Designing an antibody Fv against Gar1

The target is the H/ACA RNA-protein complex protein Gar1 from a Thermoprotei archaeon: MVFCRSFLSGVDLIRLGYFIHWTPSKKILVKMTMKKLPRLGVRVINSSGRVVGKVVDVIGPVKSPYAVVKPVRRNIDLKTYEELYIKPYFRRERK

The starting Fv, with heavy (H:) and light (L:) chains numbered sequentially and unprefixed residues reserved for the target, is: VH: EVQLQQSGGELAKPGASVKMSCKSSGYTSTRIVIHWAKQAAGAGLEWIGYIMLDVGDAAYNAAFKGKATLAADKSSSTAYMAAAALTSEDSAVYYCARFDPYGLEYWGQGTTLTVSS VL: DVLMTQAPLTLPVSLGDQASISCRSSQAVGNGNVNIYLEWYLQKPGQSPALLIYKGSNRFSGVPDRFSGSGSGTDFTLKISRVEAEDLGVYYCFQTYTETHTFGGGTKLEIK

Predicted complex (target, then binder):
Amino acid sequence: MVFCRSFLSGVDLIRLGYFIHWTPSKKILVKMTMKKLPRLGVRVINSSGRVVGKVVDVIGPVKSPYAVVKPVRRNIDLKTYEELYIKPYFRRERK
Amino acid sequence: EVQLQQSGGELAKPGASVKMSCKSSGYTSTRIVIHWAKQAAGAGLEWIGYIMLDVGDAAYNAAFKGKATLAADKSSSTAYMAAAALTSEDSAVYYCARFDPYGLEYWGQGTTLTVSS
Amino acid sequence: DVLMTQAPLTLPVSLGDQASISCRSSQAVGNGNVNIYLEWYLQKPGQSPALLIYKGSNRFSGVPDRFSGSGSGTDFTLKISRVEAEDLGVYYCFQTYTETHTFGGGTKLEIK
């Protein structure tokens, strides 16, 4: 069961992981907690339900990956270890 | 109220290993990030690393890689720090602290490690 | 690793004086003026450290308004407008901007 902190938005959210620090290129670095790899380009949502960026890369060890998130703007306020989320994407439902 | 209770003081011989604990109580949450710091007598604080109890993943100060090992028991909200190949330079007070959410808001009382000569 | 350099190492004061403590980082510990990953802690004699200031300038709950933090980029300052006996101890800055976090070396506030 995935944890969701969004209020009554009416959508299922999957915890991507925890924000740990900014990269030298000023991207959001997320220690992943989800087991499946996120699709590149998926929007990333903070605990308040706001979009903070999109996944542009997944790096690091296979057992302990990190997501690299391009922020929607330079001055996004992120708390160290803040939980970040994505929406699931299910292609098999498309006919 | 969040409380961090650390295990009791340790007396060890050179070359030995120790394992100390830090139990978070007062709230039933497994989403806890525990940091560890060392303070030798008369010295400042030195950051060792943290462990995320939810996933068991740790990060370390490079100076403590190979010396310290962080582990977690999520079900008991307990973090552990083990130290190996002890020398007198490992004698210190070791603190755990819980990050929530802007800083280390909750601190344990410290565990004193004395490594004999 | 980000090196955090505090000055002075020891700061003798009289009660009622203003005190000013510097923390300088070897690189920026934030993005712009609002994303500051710098905290200040006080360790009173015989006690565990306690959080005073987060995000460079925000007082933690219960911290008196005589404490103020300022700075951005690589230069940070903690000021105490009127030192009281309960303010004595060792002050540490701490950065959490990088994965490896770093304490400053400490500044001991003591009575002349």

All structures and outcomes here are computed predictions, untested by experiment.

Relative to the starting design, H:R31D is predicted to leave complex formation about the same. This CDR-H1 arginine only grazes target Y18 and E83, and aspartate makes no lasting contact. The position seems too peripheral for a charge reversal to matter, and the start remains the working design.

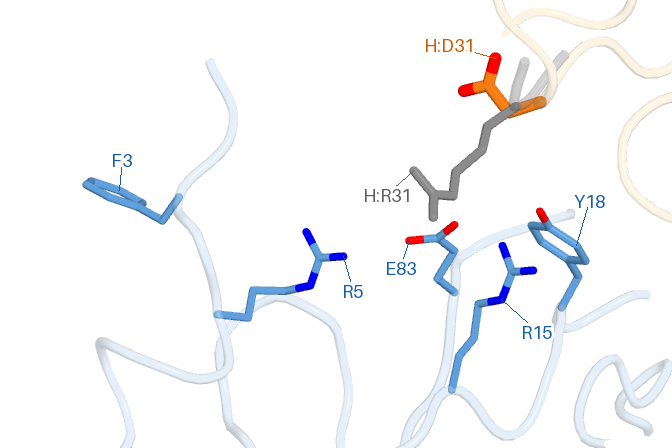
H:R31D near target R15, Y18 and E83, with the old side chain gray, the new one orange and target residues blue. Here and below, any dashes link polar atoms that lie close in one sampled model; the discussion ignores those that don't recur across predictions.

H:F99L makes the modelled binder far less sticky toward the target. The CDR-H3 phenylalanine lies against T80 and Y81, whereas the leucine candidate cannot be placed reliably. Leucine is also hydrophobic, so the ring's size and flat face probably matter. Phenylalanine stays.

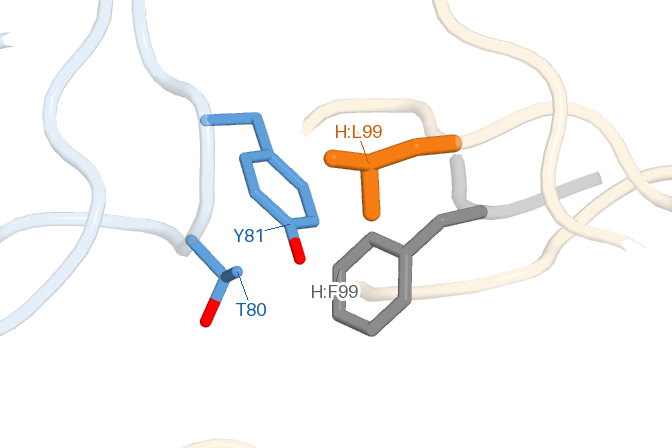
H:F99L with target T80 and Y81.

With L:T98S, predicted binding stays put. Threonine and serine both just brush H21 from CDR-L3, so the lost methyl group appears to contribute little. H:R31 settles against E83 without evident benefit, and the change is not kept.

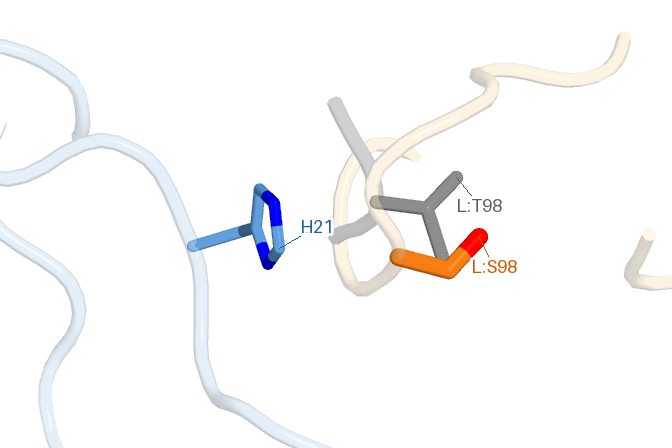
L:T98S with target H21.

In the computed complex, the L:N31F candidate binds more favorably than the working design. The CDR-L1 asparagine touches W22, and phenylalanine keeps that contact while also reaching K26. A ring plausibly covers the indole and the lysine's hydrocarbon stem better than a small amide does. Nearby, L:V34 gains contact with N75 and L:N35 with W22, while L:E99 eases away from H21. The change is carried forward.

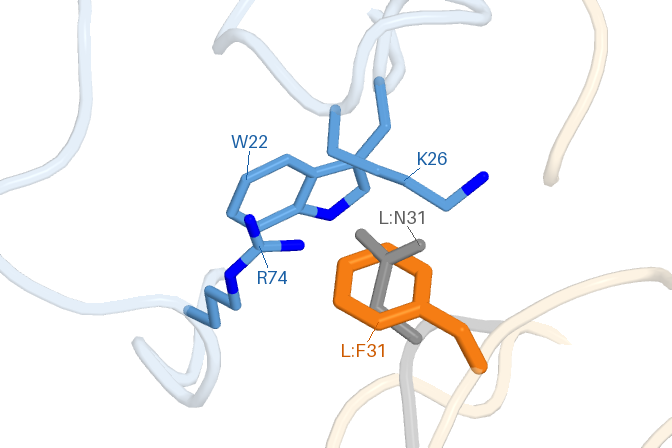
L:N31F with target W22, K26 and R74.

Modelling L:T98G suggests that it enhances binding. Threonine has no lasting target contact in the working design and glycine only skims H21, so local contacts do not explain the gain. Elsewhere, H:R31 now rests on Y81 and hydrogen-bonds to its backbone. Glycine may permit a loop shape that threonine and serine disfavor, letting the Fv seat differently. It joins L:N31F in the working design.

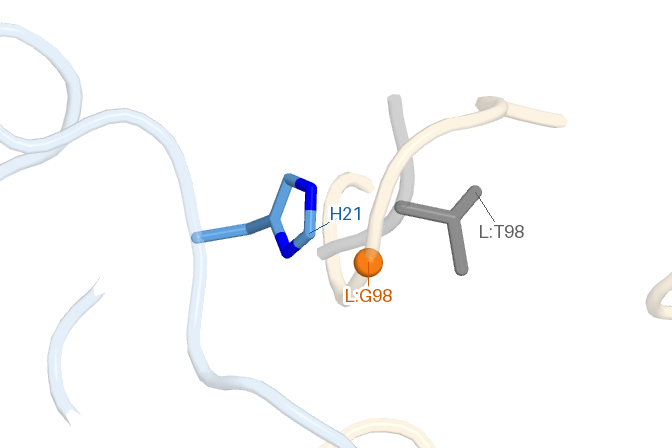
L:T98G with target H21.

The L:N35M candidate is expected to engage the target less strongly than the working design. This CDR-L1 asparagine lies against W22 and hydrogen-bonds to it and to the I76 backbone. Methionine cannot reproduce those bonds, and the binder adopts another pose, with the new side chain against H21, T23 and P24. The amide probably helps position the loop, and it is retained.

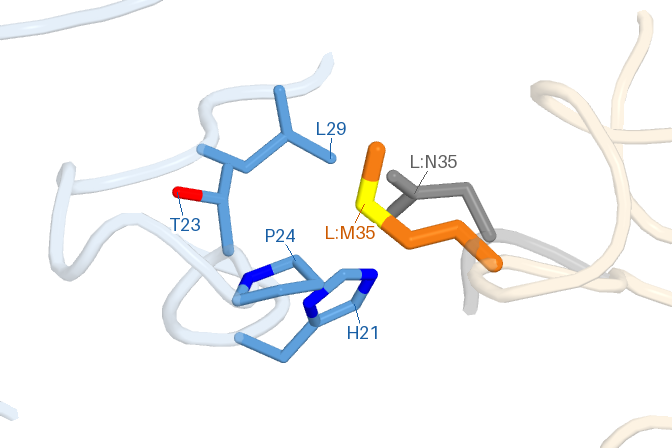
L:N35M with target H21, T23, P24 and L29, the old binder overlaid on the new pose.

H:V55T seems to disfavor complex formation in the prediction. The CDR-H2 valine sits against target K31 and T33, while threonine only brushes T33. H:Y50 gains contact with Y81, but H:M52 leaves I20, and the hydrogen bonds from H:D57 to S64 and L:N35 to W22 disappear. Since the two side chains have similar shapes, this spot likely prefers a methyl to a hydroxyl. Valine stays.

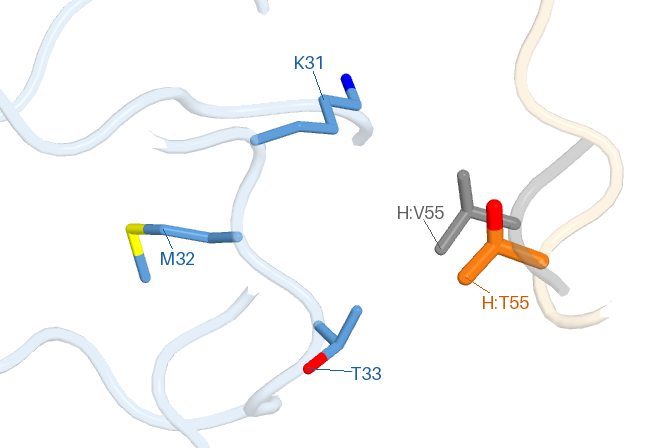
H:V55T with target K31, M32 and T33.

L:E99Y leaves the modelled binder about as sticky as before. The CDR-L3 glutamate hardly reaches H21, and tyrosine rests against it. The fuller contact brings no evident advantage, so the working design is unchanged.

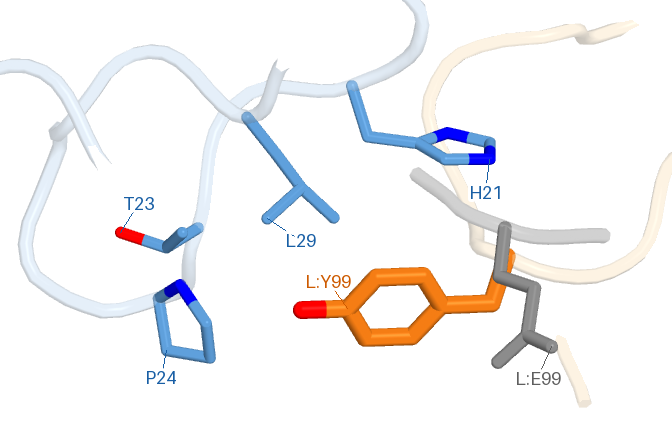
L:E99Y with target H21, T23, P24 and L29.

With H:F99D, predicted binding drops sharply. The phenylalanine contacts with T80 and Y81 give way to a complex with no dependable arrangement. Aspartate removes the ring and puts a charge where it would probably be costly to bury, although the leucine result shows that ring loss alone is damaging. The candidate is dropped.

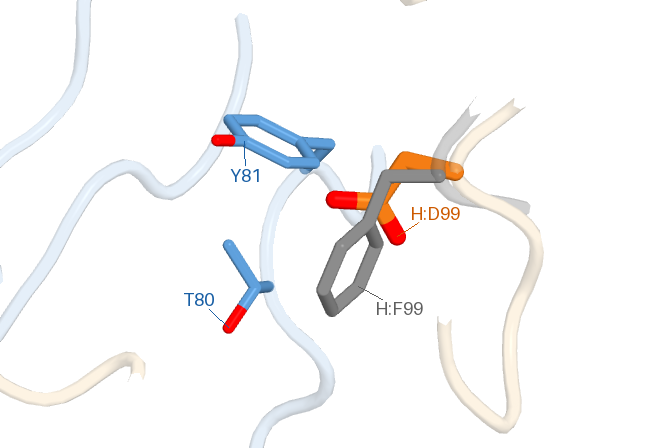
H:F99D with target T80 and Y81.

In the model, L:N35L binds far less favorably than the working design, and no trustworthy pose emerges. Leucine is close to asparagine in size but cannot hydrogen-bond to W22 or the I76 backbone. Together with methionine, it points to a need for polar bonding here, so asparagine remains.

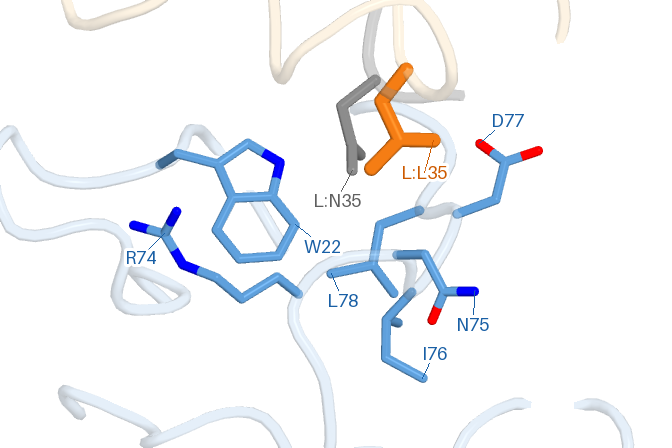
L:N35L overlaid on the earlier design's pose, with target W22, R74 and I76 to L78.

L:E99V appears to leave computed binding unaffected. Like tyrosine, valine makes fuller contact with H21 than glutamate does. Acidic, aromatic and small branched side chains all fare similarly, suggesting a permissive edge of the interface. Glutamate is kept.

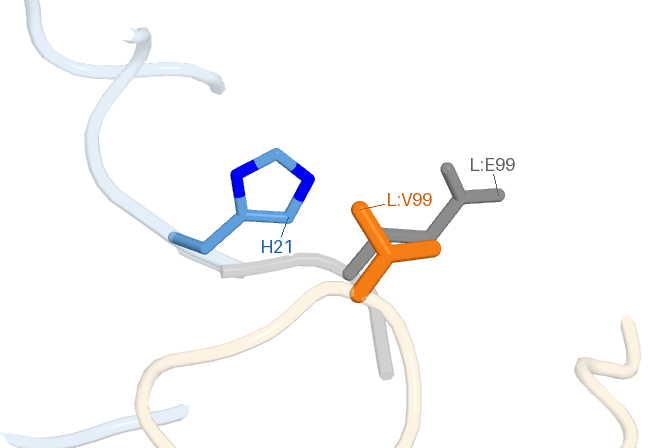
L:E99V with target H21.

The H:D54G candidate is predicted to engage the target less strongly. The CDR-H2 aspartate forms a salt bridge with R15 and both touches and hydrogen-bonds to Y18, while glycine holds no lasting contact. The H:T30 backbone picks up a bond to Y18, but H:R31 lets go of Y81 and L:K55 loses its bond to the L78 backbone. The carboxylate looks like an anchor, and it stays.

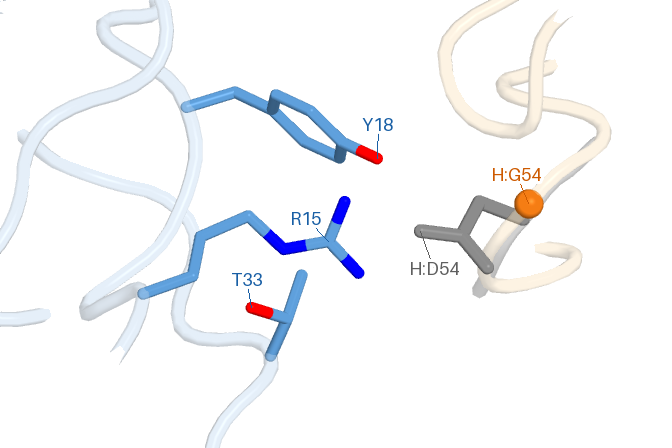
H:D54G with target R15, Y18 and T33.

H:F99L, now in the design carrying L:N31F and L:T98G, strongly disfavors predicted complex formation. Replacing the ring beside T80 and Y81 again leaves the binder's placement uncertain. The light-chain gains evidently cannot compensate, and phenylalanine is retained.

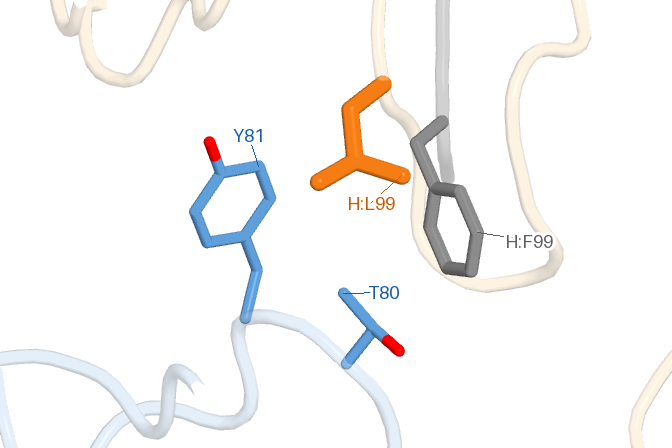
H:F99L beside target T80 and Y81.

H:T30S makes the modelled binder neither more nor less sticky. The CDR-H1 threonine hydrogen-bonds to E83, and serine bonds to R15 instead. One hydroxyl interaction seems to substitute for another, and the change is not adopted.

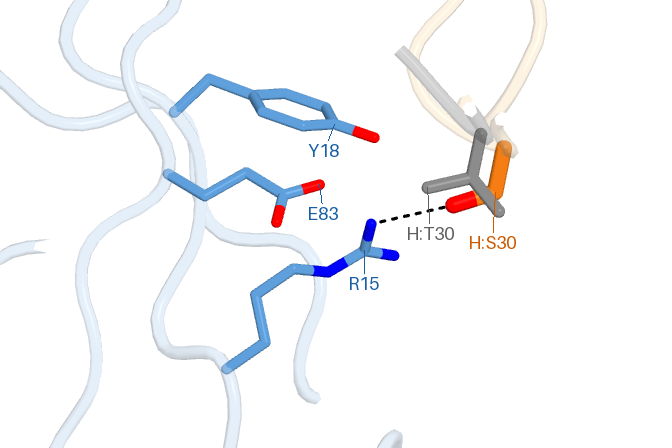
H:T30S with target R15, Y18 and E83.

With H:D54R, predicted binding goes down. Arginine preserves the contact and hydrogen bond with Y18, but replaces the salt bridge with a positive charge close to R15. H:R31 also loses its bond to the Y81 backbone, and L:Y37 loses F19 and its bond to the L78 backbone. Holding Y18 appears insufficient without the complementary charge, so aspartate remains.

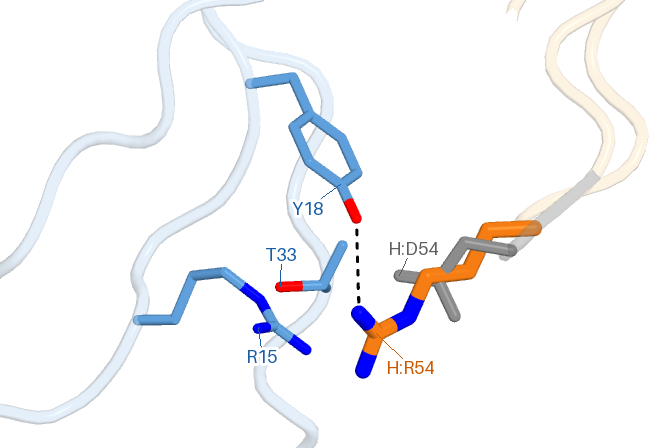
H:D54R with target R15, Y18 and T33.

In the computed complex, H:D54F binds much less favorably than the working design. Phenylalanine finds no lasting partner in place of R15 and Y18, and the pose shifts. H:R31 loses Y18 and its Y81 bond, and H:M52 leaves I20, while L:F31 meets P24 and L:Y37 meets H21 and the W22 backbone. Bulk may compound the missing salt bridge, and the candidate is set aside.

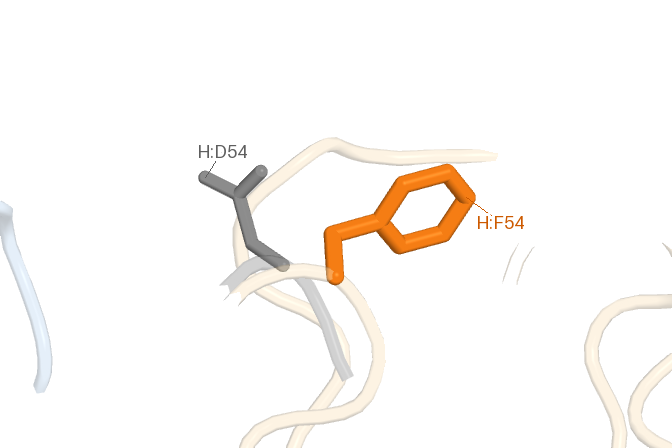
H:D54F, with the old binder overlaid on the new pose and no target residue near enough to draw.

Modelling H:D57F indicates enhanced binding. This CDR-H2 aspartate touches target K31, forms a salt bridge with it and hydrogen-bonds to S64. Phenylalanine gives up both polar interactions and lies against K31 and Y66. H:Y50 gains Y81, while L:Y37 loses F19, and both L:Y37 and L:K55 lose bonds to the L78 backbone. Covering a lysine stem and a tyrosine ring is plausibly worth more than a salt bridge that competes with water. The change enters the working design.

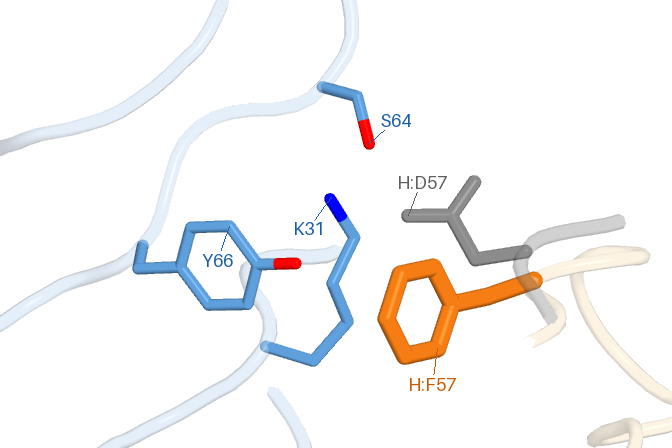
H:D57F with target K31, S64 and Y66.

The H:R31K candidate is expected to engage the target about as strongly as the working design. Both long, basic side chains rest against Y18 and Y81, and lysine adds a hydrogen bond to the Y81 backbone without a clear benefit. Arginine stays.

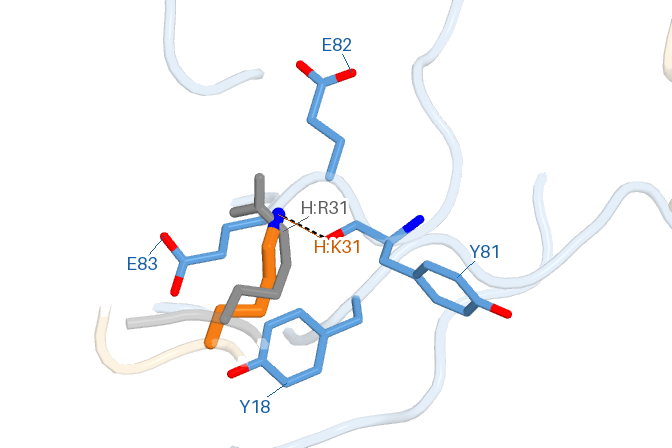
H:R31K with target Y18, Y81, E82 and E83.

The best design overall combines L:N31F, L:T98G and H:D57F. Its predicted binding is far better than that of the start, and its interface is modelled with confidence.

Its sequence is: VH: EVQLQQSGGELAKPGASVKMSCKSSGYTSTRIVIHWAKQAAGAGLEWIGYIMLDVGFAAYNAAFKGKATLAADKSSSTAYMAAAALTSEDSAVYYCARFDPYGLEYWGQGTTLTVSS VL: DVLMTQAPLTLPVSLGDQASISCRSSQAVGFGNVNIYLEWYLQKPGQSPALLIYKGSNRFSGVPDRFSGSGSGTDFTLKISRVEAEDLGVYYCFQTYGETHTFGGGTKLEIK

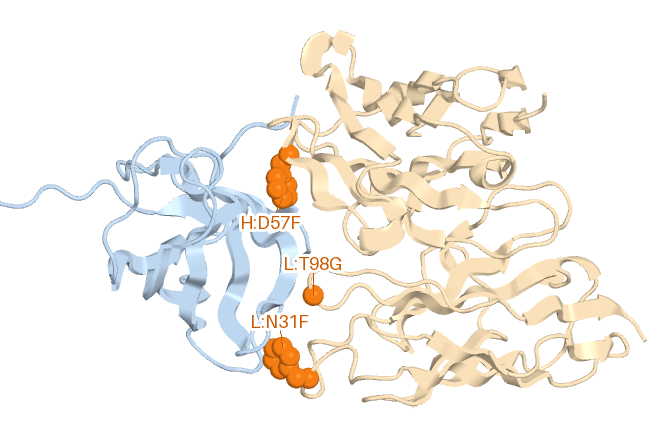
The final complex, with the target pale blue, the binder pale orange and side chains that differ from the start as orange spheres.

The predictions favor a binder that surrounds target Y81 and W22. At Y81 they call for the ring of H:F99, which also covers T80, alongside contacts from H:R31, H:V33, H:Y50 and H:M52 and a hydrogen bond from H:H35. At W22 they favor a ring at L:31, extending to K26, and the amide of L:N35, which in the final model bonds to W22 and the R74 backbone. L:Y37 and L:Y97 also meet W22, and L:K55 pairs with D77, though these three were never varied.

In CDR-H2, the models prefer aspartate at H:54 for R15 and Y18, nonpolar valine at H:55 by T33, and phenylalanine at H:57 against K31 and Y66. Glycine is favored at L:98, perhaps for loop shape, while H:30, H:31 and L:99 tolerate the replacements tried. The changes to avoid, on these predictions, are losing the ring at H:99, putting a hydrophobic side chain at L:35, adding a hydroxyl at H:55, and removing or reversing the charge at H:54.